# Designing a minibinder against ribosome hibernation promoting factor

The target, from Actinomycetota: MDIRVHATHMTLGEELQELIREKVEHATRVFDETGAIDVELSKEHNPRISGERIRLEITSTVVGQVVRVEAAGGDERAALDAAIDKYERRLRRLKDRLITRHRKGSEKRLNDGPHEVEDSTQEDHELRIDRVKRFAVKPMTPQEAALQMELLGHSFYLFLNAETDRYGVLYRRRGGSLGLIEPQ

The starting binder, 91 residues long: SYGEEILELIIIIIVHLAEFLELGNKSFTEETLEQYIERIEDAARETGEGSEEYMEIADEVYNLAIKVIEDGDIDAFYQLFGLLEKAWELQ

The two are predicted to dock like this:
């Protein structure tokens, strides 16, 4: 396994380099096929908090995809621990997704009904519509949505905003005021 | 606060998935989802005491959201509101 470790504007001790290689090698054990793995450490400017901040970046190619994560910490070990955790979580998600794709691709037609799942031969969202129709189908203003949210006693409320024609969510902020989030 | 940031990121995911399901807007992809999940994880690491609970929420949000994107799974979409409630209560 080819793991390259380098640093910018800082010096790496041999112990840290070996620790980095060990942790990266362990993190990649879920995949047999990894290309070269590059680990870069650098000092970031951090003017007034707790001094200098260490950034660590891991870049690799896994199953033909480039996986790049980065994290920062107050020292090298903190940055390494955060970056490795992020790297492991992303690799696990990638592996789980690949397993799911293969399973669905092979059982798309033949296994529609024989598993422990319910009768799904009628994959028709209309048959489950009574529960789905509460899904915001009529546009409303944010003021109308706020009244509905309060009437229902909910902490958040999804609606189609009549003023923007976009979906949004009203939610209760900790201070008691309402926030509105819309994608734009 | 980091808890509020996490809540807002989950809400953004939910809104994108609503448009995906109801308006056919396929611009929200797995790669975009990964970017939001990574931002949630970054914020979760900064919460300290609630960090592990927020990380578990991030995992569950990813798993449900990917079912919506790949399968159009409306039940998974509704389950996201339970996770949103958990995140709201943690902050």
């Amino acid at each position: 396994m080819d793991i390259r470790v380098h640093a910018t504007h800082m010096t790496l001790g041999e112990e840290l380099q070996e620790l980095i290689r060990e942790k990266v090698e362990h993190a990649t054990r879920v995949f047999d096929e990894t290309g070269a793995i590059d680990v870069e450490l650098s000092k970031e400017h951090n003017p007034r908090i707790s001094g200098e901040r260490i950034r660590l970046e891991i870049t690799s190619t896994v199953v033909g995809q480039v996986v790049r994560v980065e994290a920062a910490g107050g020292d090298e070990r903190a940055a390494l621990d955060a970056a490795i955790d992020k790297y492991e979580r992303r690799l696990r998600r990638l592996k789980d997704r690949l397993i799911t794709r293969h399973r669905k691709g092979s059982e798309k037609r033949l296994n529609d009904g024989p598993h422990e799942v319910e009768d799904s031969t009628q994959e028709d969202h209309e048959l489950r519509i009574d529960r789905v129709k509460r899904f915001a189908v009529k546009p409303m203003t944010p003021q109308e949505a706020a009244l509905q949210m309060e009437l229902l006693g909910h902490s958040f409320y999804l609606f189609l905003n009549a003023e923007t024609d976009r979906y949004g969510v009203l939610y209760r902020r900790r201070g008691g005021s309402l926030g509105l989030i819309e994608p734009q | 606060s980091y808890g509020e940031e996490i809540l807002e990121l989950i809400i953004i995911i939910i809104v994108h998935l609503a448009e995906f399901l109801e308006l056919g807007n396929k611009s929200f992809t797995e790669e975009t989802l990964e970017q939001y999940i990574e931002r949630i994880e970054d914020a979760a690491r900064e919460t300290g005491e609630g960090s592990e609970e927020y990380m578990e929420i991030a995992d569950e949000v990813y798993n449900l959201a990917i079912k919506v994107i790949e399968d159009g799974d409306i039940d998974a979409f509704y389950q996201l509101f339970g996770l949103l409630e958990k995140a709201w209560e943690l902050q």

The site has two parts. The binder's helices 1 and 4 meet target strands and loops carrying Phe135, Phe156, Leu158, Tyr167, Val169 and Ile181. Helices 2 and 3 face a basic helical stretch of the target, including Lys86, Arg89, Arg90, Arg93 and Arg97.

All structures and binding effects here come from computation, not measurement. Each variant is made from the best design so far, called the template, and compared with it.

## 1. E8S, V15N, E34K, E70K

Problem: Binder Glu8 hydrogen-bonds to target Tyr171, Val15 rests against target Tyr167 and Val169, and Glu34 and Glu70 pair with target Arg93 and Arg97. Is this binder improved by E8S, V15N, E34K and E70K?

Solution: It appears not; predicted binding worsens greatly, and no reliable pose emerges. Charge repulsion and a polar group in a hydrophobic patch may both contribute.

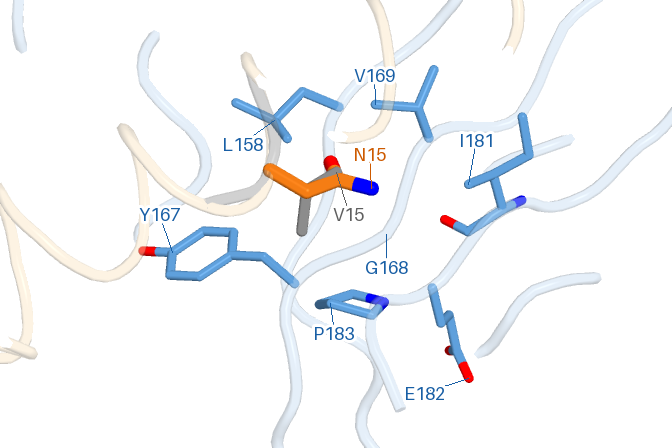
V15N laid onto the template's pose, with the old side chain gray, the new one orange, and target residues including Tyr167 and Val169 blue. In every panel, a dashed line is a polar contact in that particular model; the text counts only contacts that most of the models share.

## 2. V15S, E41K, R45I, Q91R

Problem: Binder Val15 sits against target Val169, Glu41 pairs with target Arg89 and Arg93, Arg45 with target Asp85, and Gln91 touches target Arg174. True or false: V15S, E41K, R45I and Q91R weaken predicted binding.

Solution: True, it becomes much weaker. The binder cannot be placed with confidence. Lost hydrophobic packing and a lysine facing arginines are plausible causes, though neither is isolated.

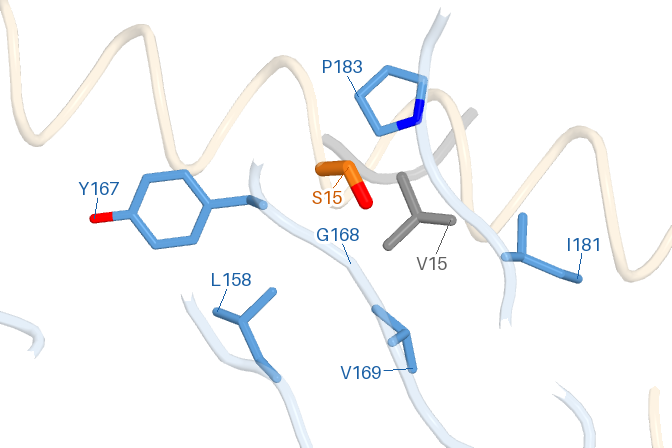
V15S with target Tyr167, Val169 and Pro183.

## 3. A18V, R45S, I74E, E85Q

Problem: Binder Ala18 nestles among target Phe135, Leu158 and Tyr167, while Arg45, Ile74 and Glu85 meet target Asp85, Val132 and Phe156, respectively. Is the A18V, R45S, I74E, E85Q variant predicted to bind more strongly than the template?

Solution: No, about equally, so the template stays. Val18 and Gln85 keep the old contacts, while Ser45 and Glu74 make no lasting ones. The lost contacts may be dispensable, or the effects may cancel.

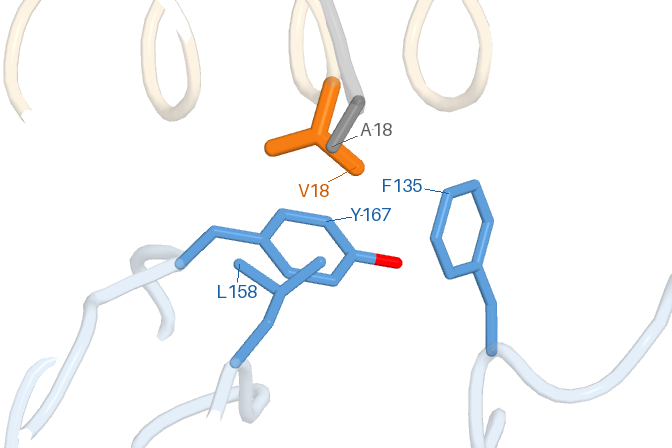
A18V with target Phe135, Leu158 and Tyr167.

## 4. E8D, Y78F

Problem: Binder Glu8 hydrogen-bonds to target Tyr171, and Tyr78 to the target backbone at Val132 and Phe135. Is binding gained or reduced with E8D and Y78F?

Solution: Neither; predicted binding is essentially unchanged, and the template stays. Asp8 keeps its hydrogen bond. Phe78, lacking the hydroxyl, loses steady contact, which suggests that the tyrosine's bonds add little.

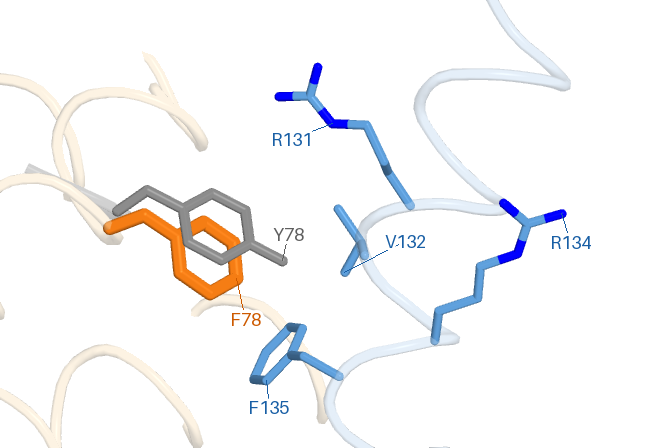
Y78F with target Val132 and Phe135.

## 5. E4K, E41Y, D42S, D71K

Problem: Binder Glu4 forms a salt bridge with target Arg173, Glu41 with Arg89 and Arg93, Asp42 with Lys86, and Asp71 with Lys104. Is this binder improved by E4K, E41Y, D42S and D71K?

Solution: It appears not; predicted binding worsens and the pose becomes uncertain. Removing these acids probably spoils the charge match with the target, though no single change can be blamed.

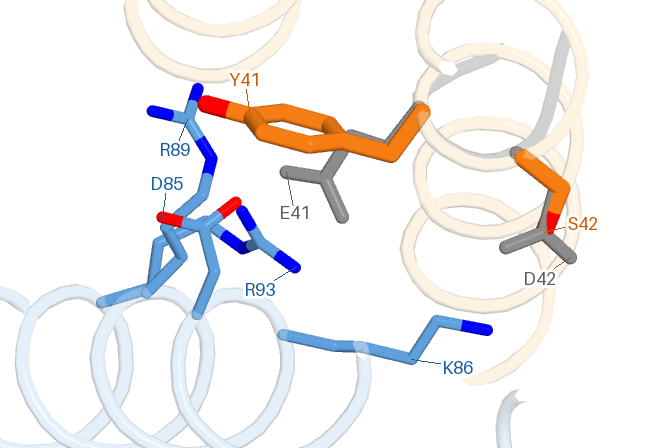
E41Y and D42S laid onto the template's pose, with target Lys86, Arg89 and Arg93.

## 6. E34W

Problem: Binder Glu34 lies against target Arg93 and forms a salt bridge with it. True or false: E34W makes this a weaker binder in the prediction.

Solution: True, it is predicted to be weaker. There is no trustworthy pose to inspect, but tryptophan cannot form the salt bridge, and its bulk may fit poorly.

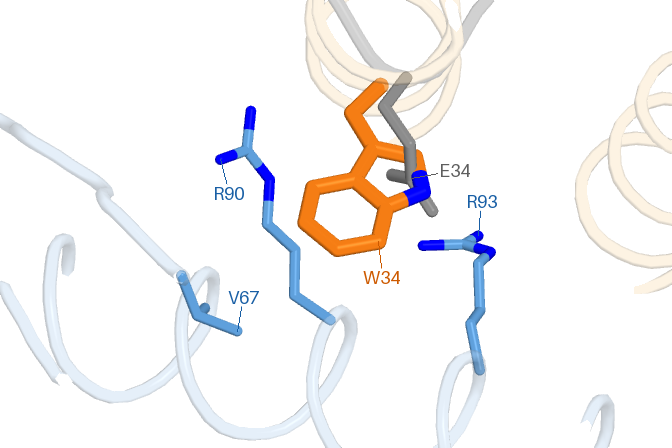
E34W with target Arg90 and Arg93.

## 7. I11M

Problem: Binder Ile11 contacts target Val169, Tyr171 and Ile181. Is the I11M variant a stronger binder than the template?

Solution: No, it is predicted to be equivalent and is not kept. Met11 retains those contacts and reaches target Phe156, while binder Glu41 loses its bridge to target Arg89. One hydrophobic side chain seems to stand in for the other.

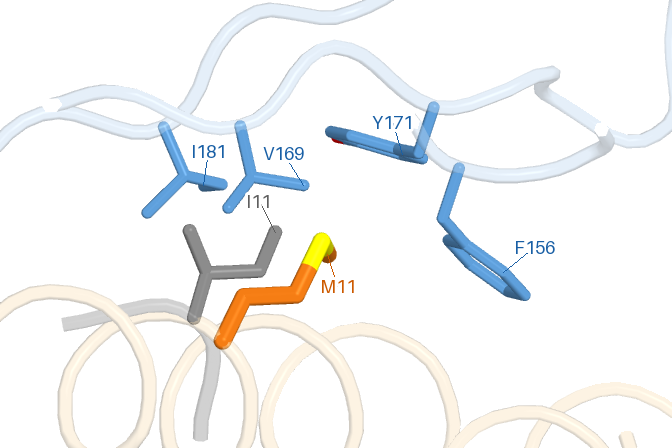
I11M with target Phe156, Val169, Tyr171 and Ile181.

## 8. E8G, A18F, R45Q, Y62E

Problem: Binder Glu8 hydrogen-bonds to target Tyr171, Ala18 touches target Leu158 and Tyr167, Arg45 pairs with target Asp85, and Tyr62 leans on target Arg93. Is binding gained or reduced with E8G, A18F, R45Q and Y62E?

Solution: Sharply reduced in the prediction, with no dependable pose. Glycine may destabilize helix 1 and phenylalanine may crowd the interface, but the four effects cannot be separated.

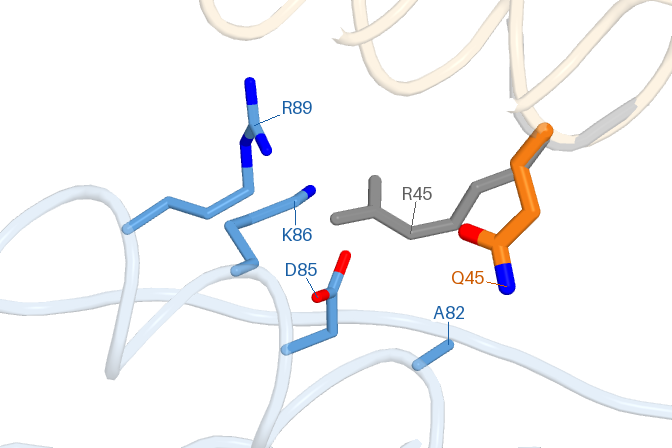
R45Q laid onto the template's pose, with target Asp85 and Lys86.

## 9. V15I, E22A

Problem: Binder Val15 covers target Tyr167, Gly168, Val169 and Pro183, and Glu22 lies against target Phe135 and Tyr167. Is this binder improved by V15I and E22A?

Solution: It appears so; predicted binding improves, and this becomes the template. Ile15 additionally reaches target Ile181, while Ala22 touches only Tyr167. Fuller hydrophobic packing, the removal of a charge beside aromatic rings, or both could explain the gain.

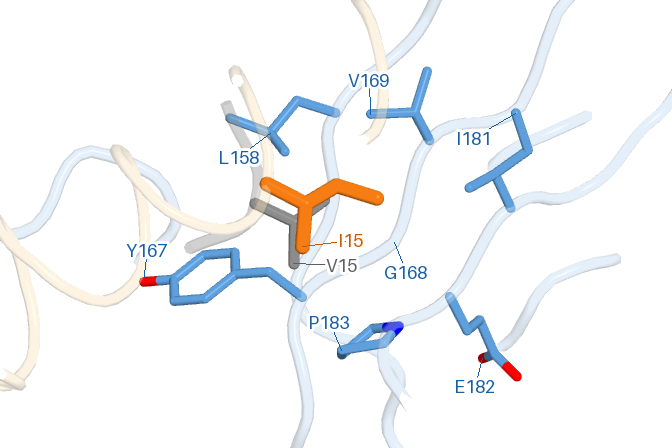
V15I with target Tyr167, Val169, Ile181 and Pro183.

## 10. I37Y

Problem: Binder Ile37 only grazes target Arg93. True or false: I37Y weakens predicted binding.

Solution: False, predicted binding strengthens, and the change joins the template. Tyr37 lies against target Arg93 and hydrogen-bonds to both it and Arg89. A ring with a hydroxyl likely suits these arginines well enough to outweigh binder Glu41's lost bridge to Arg93.

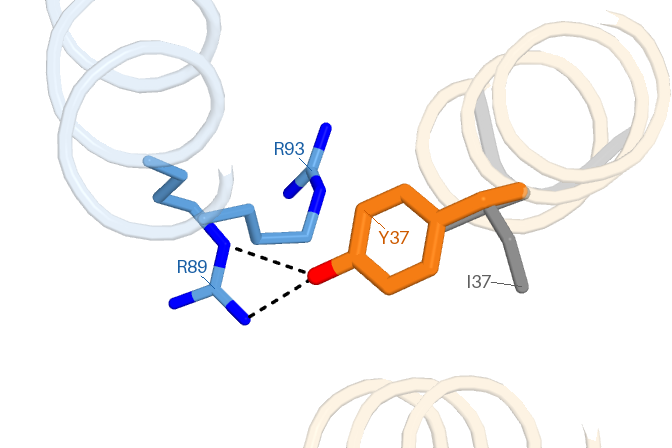
I37Y with target Arg89 and Arg93.

## 11. Y2D, A18L, I74E, W88F

Problem: Binder Tyr2 has no steady partner, Ala18 touches target Leu158 and Tyr167, and Ile74 brushes target Arg134 and Phe135. Binder Trp88 contacts target Phe156 and Arg174 and hydrogen-bonds to the backbone of Arg172. Is the Y2D, A18L, I74E, W88F variant a stronger binder than the template?

Solution: No, it is predicted to be weaker. Leu18 adds target Phe135 and Glu74 meets target Arg128, but Phe88 loses the hydrogen bond, and binder Leu7 and Ile11 lose contact with target Phe156. The missing bond or looser helix 1 packing may be responsible.

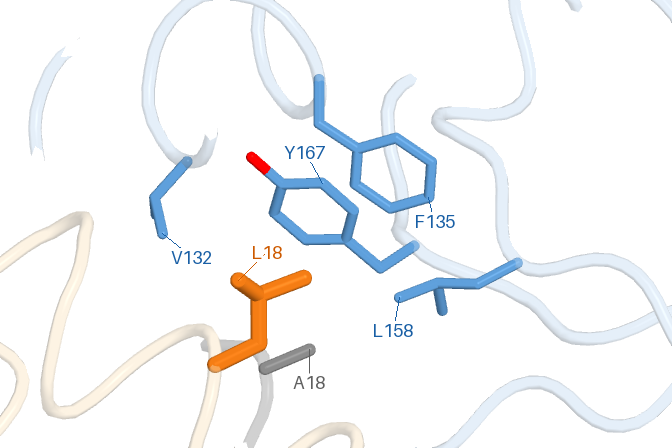
A18L with target Phe135, Leu158 and Tyr167.

## 12. I11A, L23R, E70D, F77H

Problem: Binder Ile11 touches target Phe156, Val169, Tyr171 and Ile181, while Leu23 has no regular partner. Binder Glu70 pairs with target Arg97, Arg101 and Lys104, and Phe77 meets target Phe135 and Leu158. Is binding gained or reduced with I11A, L23R, E70D and F77H?

Solution: Gained, as predicted, and all four changes enter the template. Arg23 rests on target Leu160 and forms a salt bridge and a backbone hydrogen bond with target Asp165. Ala11, Asp70 and His77 keep only some of the old contacts, while binder Ile12 and His16 now reach target Pro183. Arg23 is a plausible contributor, but it is not tested alone.

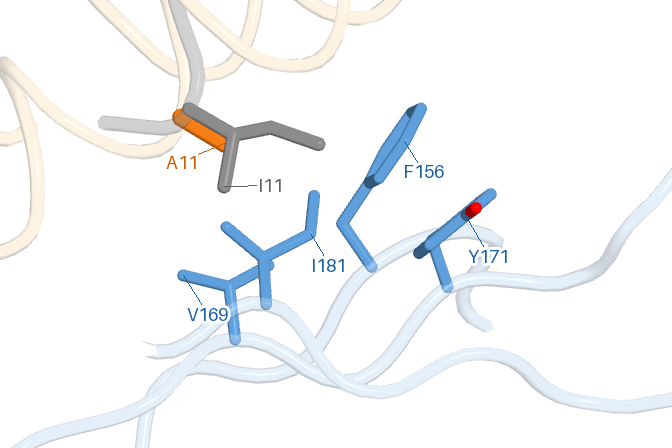
I11A with target Phe156, Val169, Tyr171 and Ile181.

## 13. E34D

Problem: Binder Glu34 now forms salt bridges with target Arg90 and Arg93. Is this binder improved by E34D?

Solution: It appears not; predicted binding worsens. Asp34 reaches only Arg93, and binder Tyr37 loses its hydrogen bond to that arginine. Since the charge is unchanged, side-chain length probably matters.

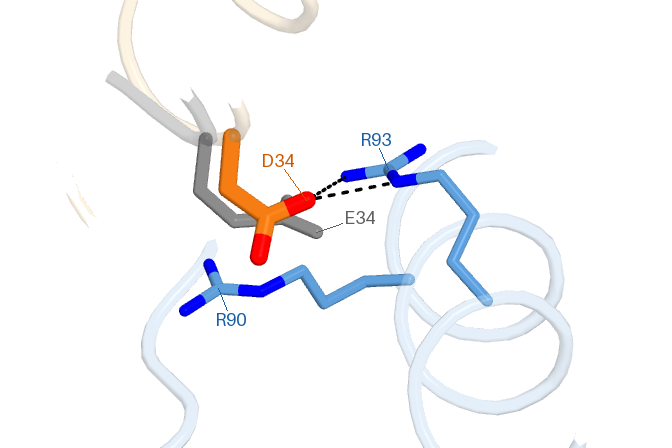
E34D with target Arg90 and Arg93.

## 14. E38H

Problem: Binder Glu38 makes only glancing contact with target Arg68. True or false: E38H weakens predicted binding.

Solution: True, it becomes far weaker. His38 finds no steady partner, the pose shifts, and binder Tyr37 loses its hold on target Arg93. Glu38's own contacts do not explain so large an effect; its charge may help position helix 2.

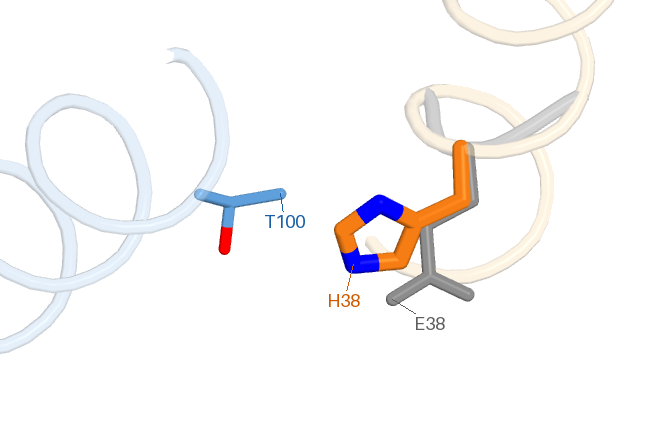
E38H with target Thr100, the template laid onto the variant's pose.

## 15. A22L

Problem: Binder Ala22 touches target Tyr167. Is the A22L variant a stronger binder than the template?

Solution: No, predicted binding is equivalent, so the template stays. Leu22 keeps that contact and binder Arg23 joins it, but binder Leu21 loses target Phe135. The added bulk seems to bring no net benefit.

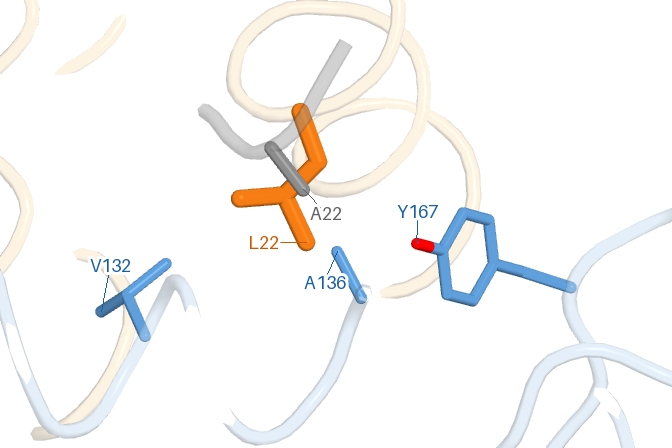
A22L with target Val132, Ala136 and Tyr167.

## What this target wants

The best design comes from variant 12 and is predicted to bind far better than the start. It carries I11A, V15I, E22A, L23R, I37Y, E70D and F77H.

Its sequence: SYGEEILELIAIIIIHLAEFLARGNKSFTEETLEQYYERIEDAARETGEGSEEYMEIADEVYNLAIKVIDDGDIDAHYQLFGLLEKAWELQ

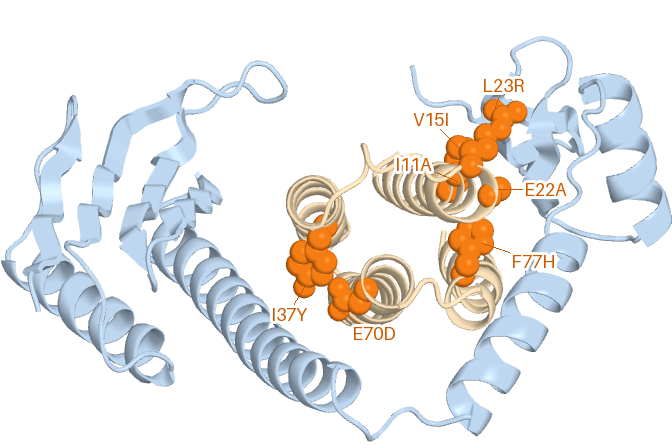
The final complex, with the target pale blue, the binder pale orange, and side chains that differ from the start as orange spheres.

Against the target's strands and loops, the predictions favor a largely hydrophobic binder face: Ile15 at target Val169 and Ile181, a small residue at position 18, and Phe81, Leu84 and Trp88 around target Phe156. Binder Arg23 adds a charge pair with target Asp165. These preferences rest on modelled contacts and grouped changes. Binder positions 11 and 22 accept both alanine and larger hydrophobic side chains.

Against the target's basic helix, the predictions favor an acidic face. Single changes support glutamate at binder positions 34 and 38 and tyrosine at 37, while acids at 30, 41, 42, 59, 70 and 71 supply further salt bridges. The predictions argue against shortening Glu34 or removing the charge at 34 or 38. Less certainly, because these changes come in groups, they also disfavor swapping interface acids for lysine, a polar residue at 15, and leucine or phenylalanine at 18.